A methionine on a loop, separated from a second methionine by a single glycine, was the most distinctive residue of the site. It belonged to an Actinomycetes protein of the polyketide cyclase / dehydrase and lipid transport family, and lay in a largely nonpolar patch that extended to a nearby helix. All structures and binding outcomes described here were computed, and none was measured.

The target sequence was: MAHVDVSQEIGANQEDTWKVFSDLNSFEKWLTIHDKWYGEPPTDLTVGSTFTEQATIMGMSNKIDWVVEEFNAPSNMKISGKGLAGAQITFDLSVDPVSDTTSTASIVADFTGQMVVGAIGAAIERASDKECKASLEKLNELVS

The starting nanobody (VHH) was: EVQLVESGGGLVQAGGSLRLSCVASGITIEDLFMAWYRQPPGNERDWVATILEDDTLYADSVKGRFTVSRDNAKNTLYLQMNSLEPEDTATYYCWDEDNDIWGQGTLVTVSS

Predicted complex (target, then binder):
Amino acid sequence: MAHVDVSQEIGANQEDTWKVFSDLNSFEKWLTIHDKWYGEPPTDLTVGSTFTEQATIMGMSNKIDWVVEEFNAPSNMKISGKGLAGAQITFDLSVDPVSDTTSTASIVADFTGQMVVGAIGAAIERASDKECKASLEKLNELVS
Amino acid sequence: EVQLVESGGGLVQAGGSLRLSCVASGITIEDLFMAWYRQPPGNERDWVATILEDDTLYADSVKGRFTVSRDNAKNTLYLQMNSLEPEDTATYYCWDEDNDIWGQGTLVTVSS
């Protein structure tokens, strides 16, 4: 099992941060692993919404069929899907309020399956941590 | 200059086997993150298999049929392809993640 848990202070309040963080069409601007959506992603998200993404980590492109498991605007969205080699993936994107002009954005990701064992798994976990941190830095630049 | 050169492709009947080679020069491939990709005619390049150190990972479509391996003494990456199917027809590329270098590819054609 691989686990990533990263957070960053964002120079925008919870609501403004959430609008971008939860907008699937914005992912191309801040989510560094994001390549493209297959078709047009939905704009009105609820539990059970589905969408398909191509994402790349360490040169391995994944086609992921996501499903929304939790959607609690403006606080968090949890999605789950399957990636390469049948890996099970969850992402929990959350925003906590800090002040009228700041918030904390977090990404918690879990990966299970063959891709996350041994040396390949360790490399993927390290790369995922780096990508998520870089993505949150870009999110901050985008919304602040 | 870093180069990767694939060889071993050809025409084979369904059910047959081929072993592809990827000879590296300008780098030592021991312990590098390397992969095989394939591009079917008229389609995008698809991931096939990855090796890092002694660990391997395979796409579902080839698991159990293909084996990636490395001979450090020969600085060569291999792809053993067994039980070939017409859907395996593609140009096969090796890839070195650390240097982002691709080979020129070797064509595999599987006839029914």

Residues were numbered sequentially along each chain, not by an antibody scheme. The binder's CDR1, CDR3 and framework met the target's M58–G59–M60 stretch, while CDR2 lay against the helix at target A119 and I120. Each design was made by swapping binder residues in the best design so far, called the template.

The first design combined F33L in CDR1 with E53W and D55H in CDR2. F33 had rested on target M58 and M60, and E53 on target A119, while D55 had lain along target G118, A119 and I120 and hydrogen-bonded to the A119 backbone. The result was a poorer predicted binder. No reliable pose emerged, so the loss could not be traced to any one swap.

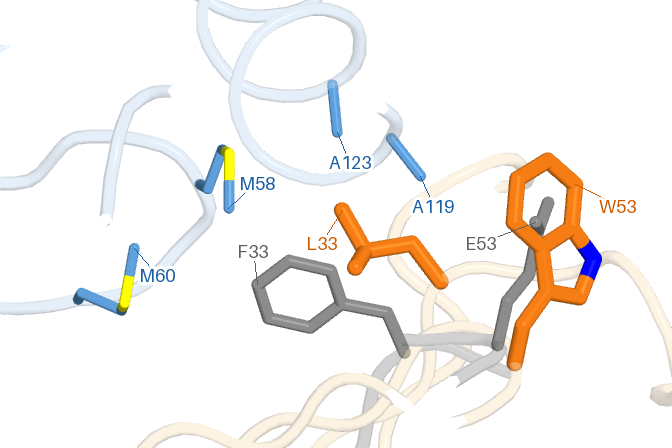
F33L and E53W are shown with old side chains in gray and new ones in orange, beside target M58, M60, A119 and A123 in blue. Each close-up shows one of several predicted models, with close polar atoms joined by dashes; only those that persist from model to model count as bonds in the text.

D55F replaced the same hydrogen-bonding aspartate, and came with Y58L at a CDR2 tyrosine that had only grazed target A85. The pair was expected to hurt. The new contacts were uncertain, but a phenyl ring could not have reproduced a carboxylate's hydrogen bond.

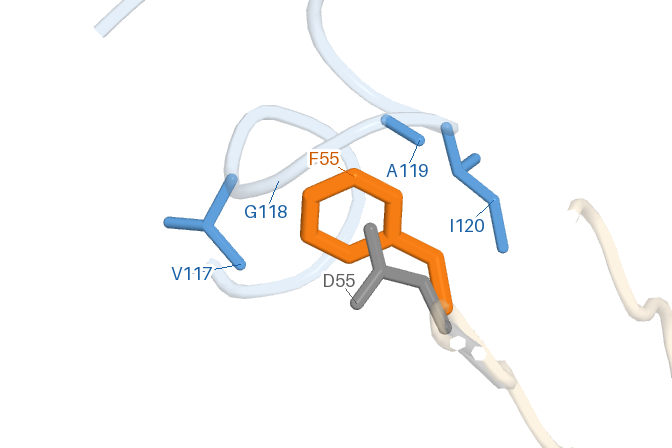
D55F is overlaid on the template's pose beside target V117, G118, A119 and I120.

E53K reversed a charge next to target A119, and L57P replaced a CDR2 leucine that had leaned on target M115 and I120. This design was inferior by the score and could not be placed with confidence. Proline may have distorted the CDR2 backbone, although the lysine could also have contributed.

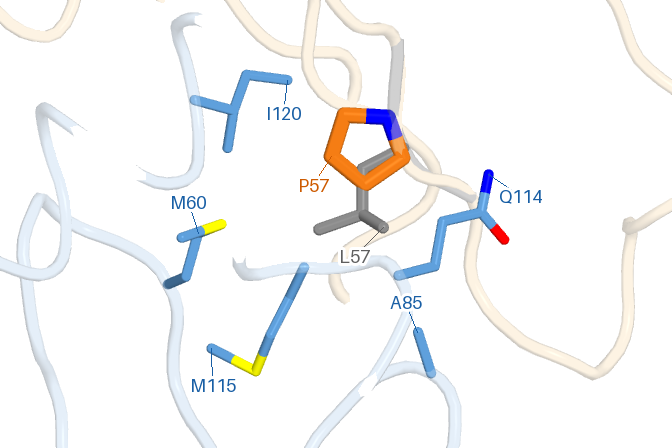
L57P is superimposed on the template's pose near target M60, A85, M115 and I120.

F33Y and the CDR3 swap E97Y altered two residues that had both touched target M58, with F33 also reaching target M60. Together they gave a better predicted binder, which became the template. Both tyrosines lay against target M58, Y33 hydrogen-bonded to its backbone, and binder L57 gained contact with target M60. Aromatic rings suit methionine's polarizable sulfur, and the hydroxyl at 33 probably added an anchor, but the two swaps' shares could not be separated.

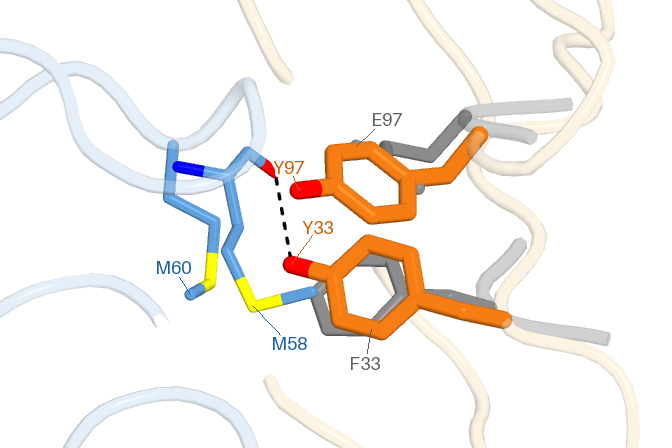
F33Y and E97Y appear beside target M58 and M60.

On this template, D55Q, Y58F and W95L were made together. D55 had bonded to the backbone of target A119, Y58 had brushed target A85, and W95 in CDR3 had covered target M58 and G59. The combination was expected to hurt greatly, and it left the binding geometry unresolved. Glutamine can form hydrogen bonds, but its extra length and lack of charge may have fitted the helix poorly.

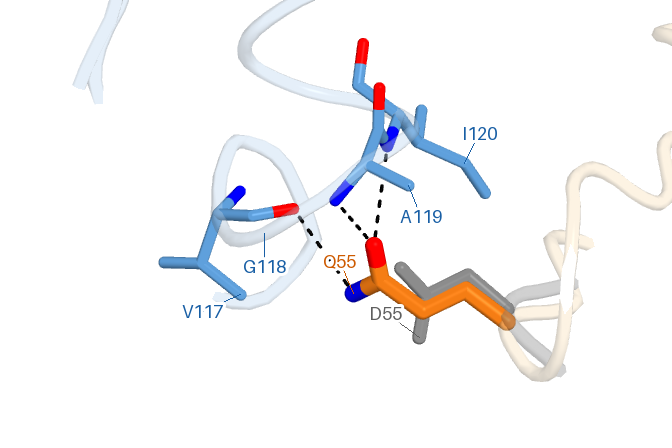
D55Q is shown with target V117, G118, A119 and I120.

Y58R and Y97D exchanged two binder tyrosines, the first at the fringe near target A85 and the second against target M58. A much poorer predicted binder resulted, with no dependable pose. One plausible cost was setting a short, charged side chain where a ring had covered the methionine.

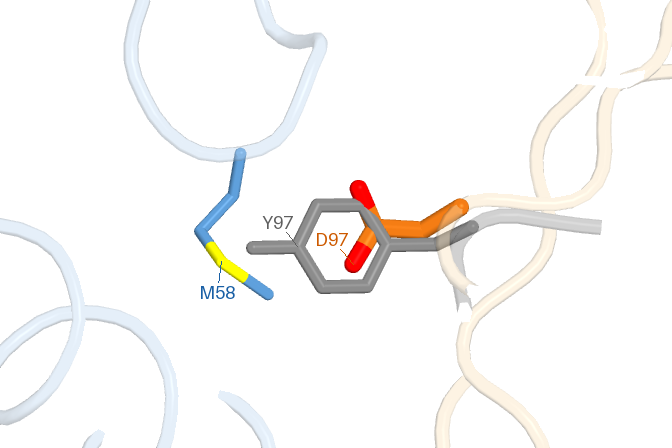
Y97D is shown next to target M58.

T50K was a single swap at a CDR2 threonine that had made only slight contact with target M60 and I120. By the score it was far inferior. Its contacts could not be established, but a long, charged lysine was probably hard to accommodate beside these nonpolar residues.

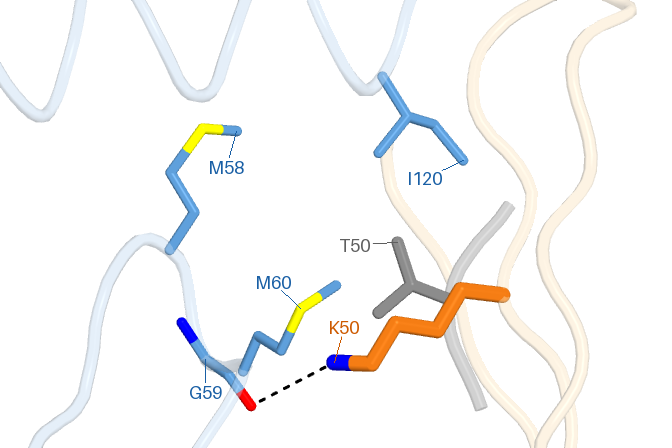
T50K appears among target M58, G59, M60 and I120.

L52Y and D55I both faced the helix, where L52 had nestled against target A119 and I120 and D55 had supplied its hydrogen bond. The swaps were expected to hurt badly, and no trustworthy arrangement was found. Tyrosine may have crowded the helix, while isoleucine offered no polar group to its backbone.

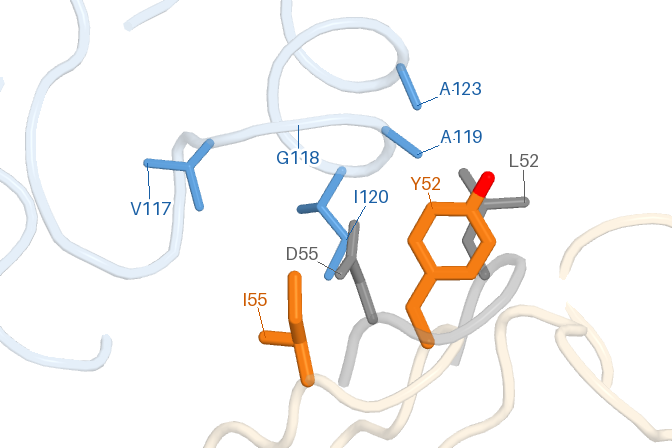
L52Y and D55I are shown with target G118, A119, I120 and A123.

T50W and D55R replaced the threonine bordering target M60 and I120 and the aspartate bonded to target A119. This was a far poorer predicted binder, of uncertain orientation. Both new side chains were much larger than the old, so crowding was a possible cause, as was the reversed charge at 55.

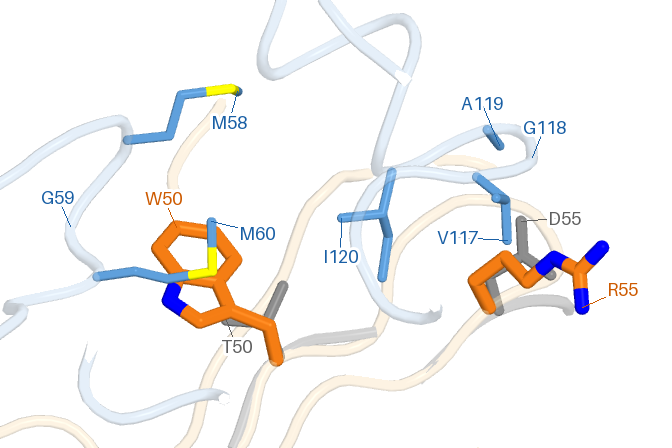
T50W and D55R are laid onto the template's pose near target M58, M60, A119 and I120.

E53I and Y97I put isoleucines at positions that had touched target A119 and M58, respectively. The design was markedly inferior by the score and had no convincing pose. Taken with Y97D, it hinted that position 97 benefited from a ring and not merely a nonpolar group, though neither swap was tested alone.

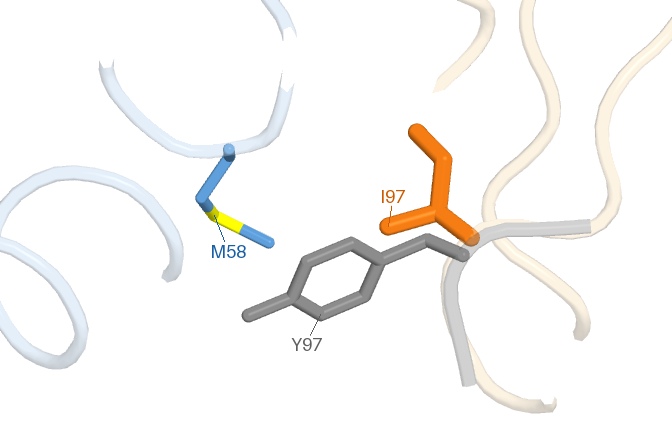
Y97I is overlaid on the template's pose beside target M58.

T56V and L57F changed neighbours in CDR2. T56 had skimmed target I120, whereas L57 had sat among target M60, M115 and I120. The pair was expected to hurt severely. With no settled pose, it could only be inferred that a rigid ring might not fit the leucine's space, or that the threonine's hydroxyl had supported the loop.

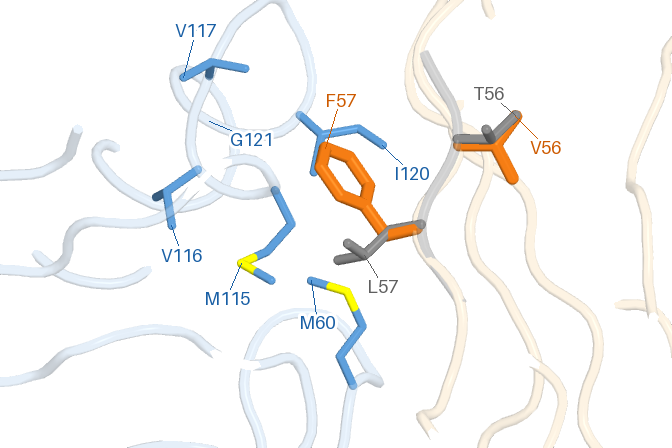
T56V and L57F are superimposed on the template's pose near target M60, M115, V117 and I120.

W95A removed the large CDR3 ring that had lain over target M58 and G59. This swap was expected to help, and it was carried forward. A95 made no lasting contact with the target, but binder W47 and Y97 now both reached target G59. Removing the bulk probably let the target loop settle closer to them. It also suggested that losing tryptophan was not in itself the trouble in the earlier W95L design.

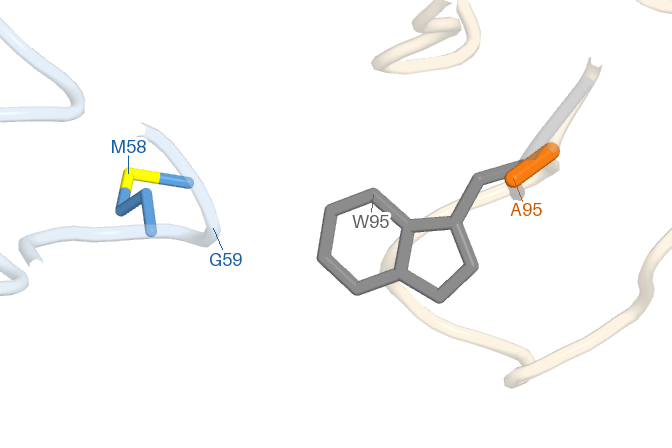
W95A is shown beside target M58 and G59.

L52I and Y97P were then made at residues that had contacted target A119 and I120, and target M58 and G59, respectively. The design was a much poorer predicted binder and could not be reliably positioned. Proline removed the ring and may have bent CDR3, while the effect of isoleucine's different branching remained unknown.

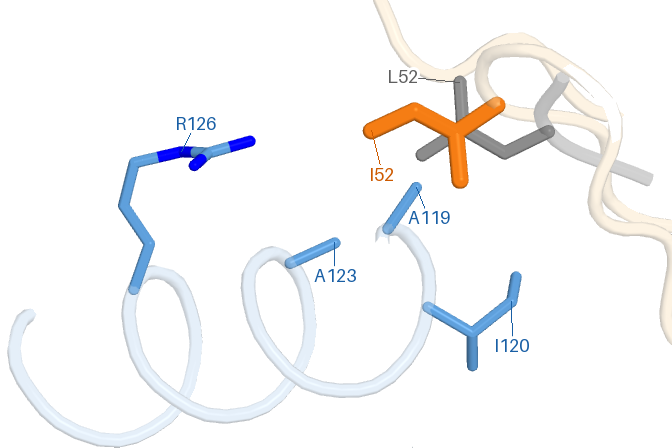
L52I appears with target A119, I120, A123 and R126.

Another design joined E53L, L57I and D98E. E53 had rested on target A119, L57 had by now met target M60, L84, M115 and I120, and D98 in CDR3 had lacked a consistent target partner. It proved superior by the score and became the template. L53 only brushed target A119, I57 fitted against target M60, A85 and I120, and the longer E98 reached target M58. Binder Y33 also gained contact with target A123, and binder Y97 hydrogen-bonded to the backbone of target G59. A closer fit around the methionine loop was a likely explanation, but no single swap could be credited.

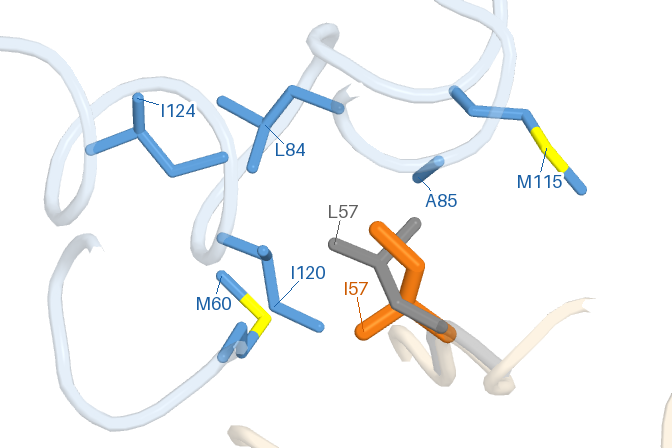
L57I is shown among target M60, L84, A85, M115 and I120.

Y33L replaced the tyrosine that had touched target M58 and A123 and bonded to the M58 backbone. It was expected to hurt substantially, and the template was kept. Leucine still touched target M58, but the hydrogen bond and the contact with target A123 were gone, and binder E98 no longer met the methionine. Nonpolar contact alone was apparently no substitute for tyrosine's reach and hydroxyl.

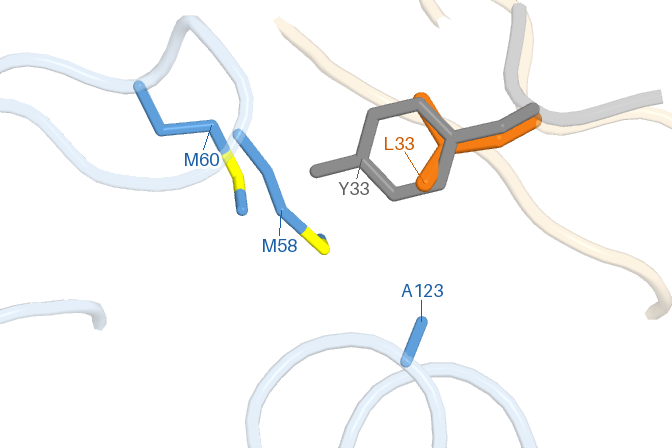
Y33L is shown with target M58, M60 and A123.

The best design overall thus carried F33Y, E53L, L57I, W95A, E97Y and D98E. It was a far better predicted binder than the start, with a confidently modelled interface.

Its sequence was: EVQLVESGGGLVQAGGSLRLSCVASGITIEDLYMAWYRQPPGNERDWVATILLDDTIYADSVKGRFTVSRDNAKNTLYLQMNSLEPEDTATYYCADYENDIWGQGTLVTVSS

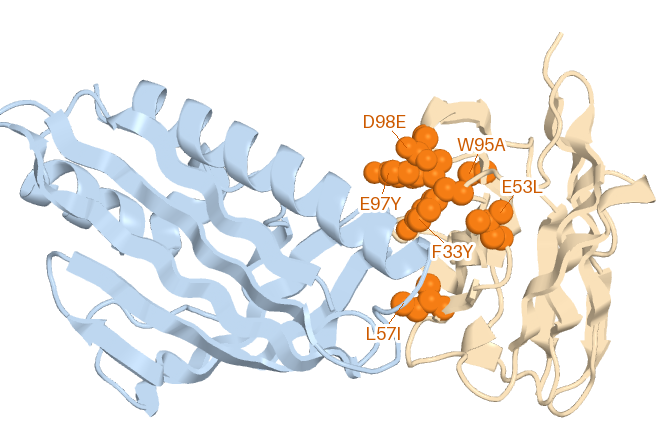
The final complex is shown with the target in pale blue, the binder in pale orange and the side chains that differ from the start as orange spheres.

Against this target, the predictions favored a binder that covered nonpolar side chains while hydrogen-bonding to the backbone beside them. Around target M58–G59–M60, this meant tyrosines at binder positions 33, 37 and 97, supported by W47 and E98, with a small residue at 95 to leave room. Y37 and W47 were never varied, so their roles rested on modelled contacts alone. At the helix, the favored binder had aliphatic residues at 52 and 57 against target I120, and an aspartate at 55 bonded to the backbone of target A119.

The clearest things to avoid were leucine at binder position 33 and lysine at 50, each tested alone. Replacing D55, removing the ring at 97, adding rings at 50, 52 or 57, and putting proline at 57 or 97 were also disfavored by the predictions, though these were only tried alongside other swaps.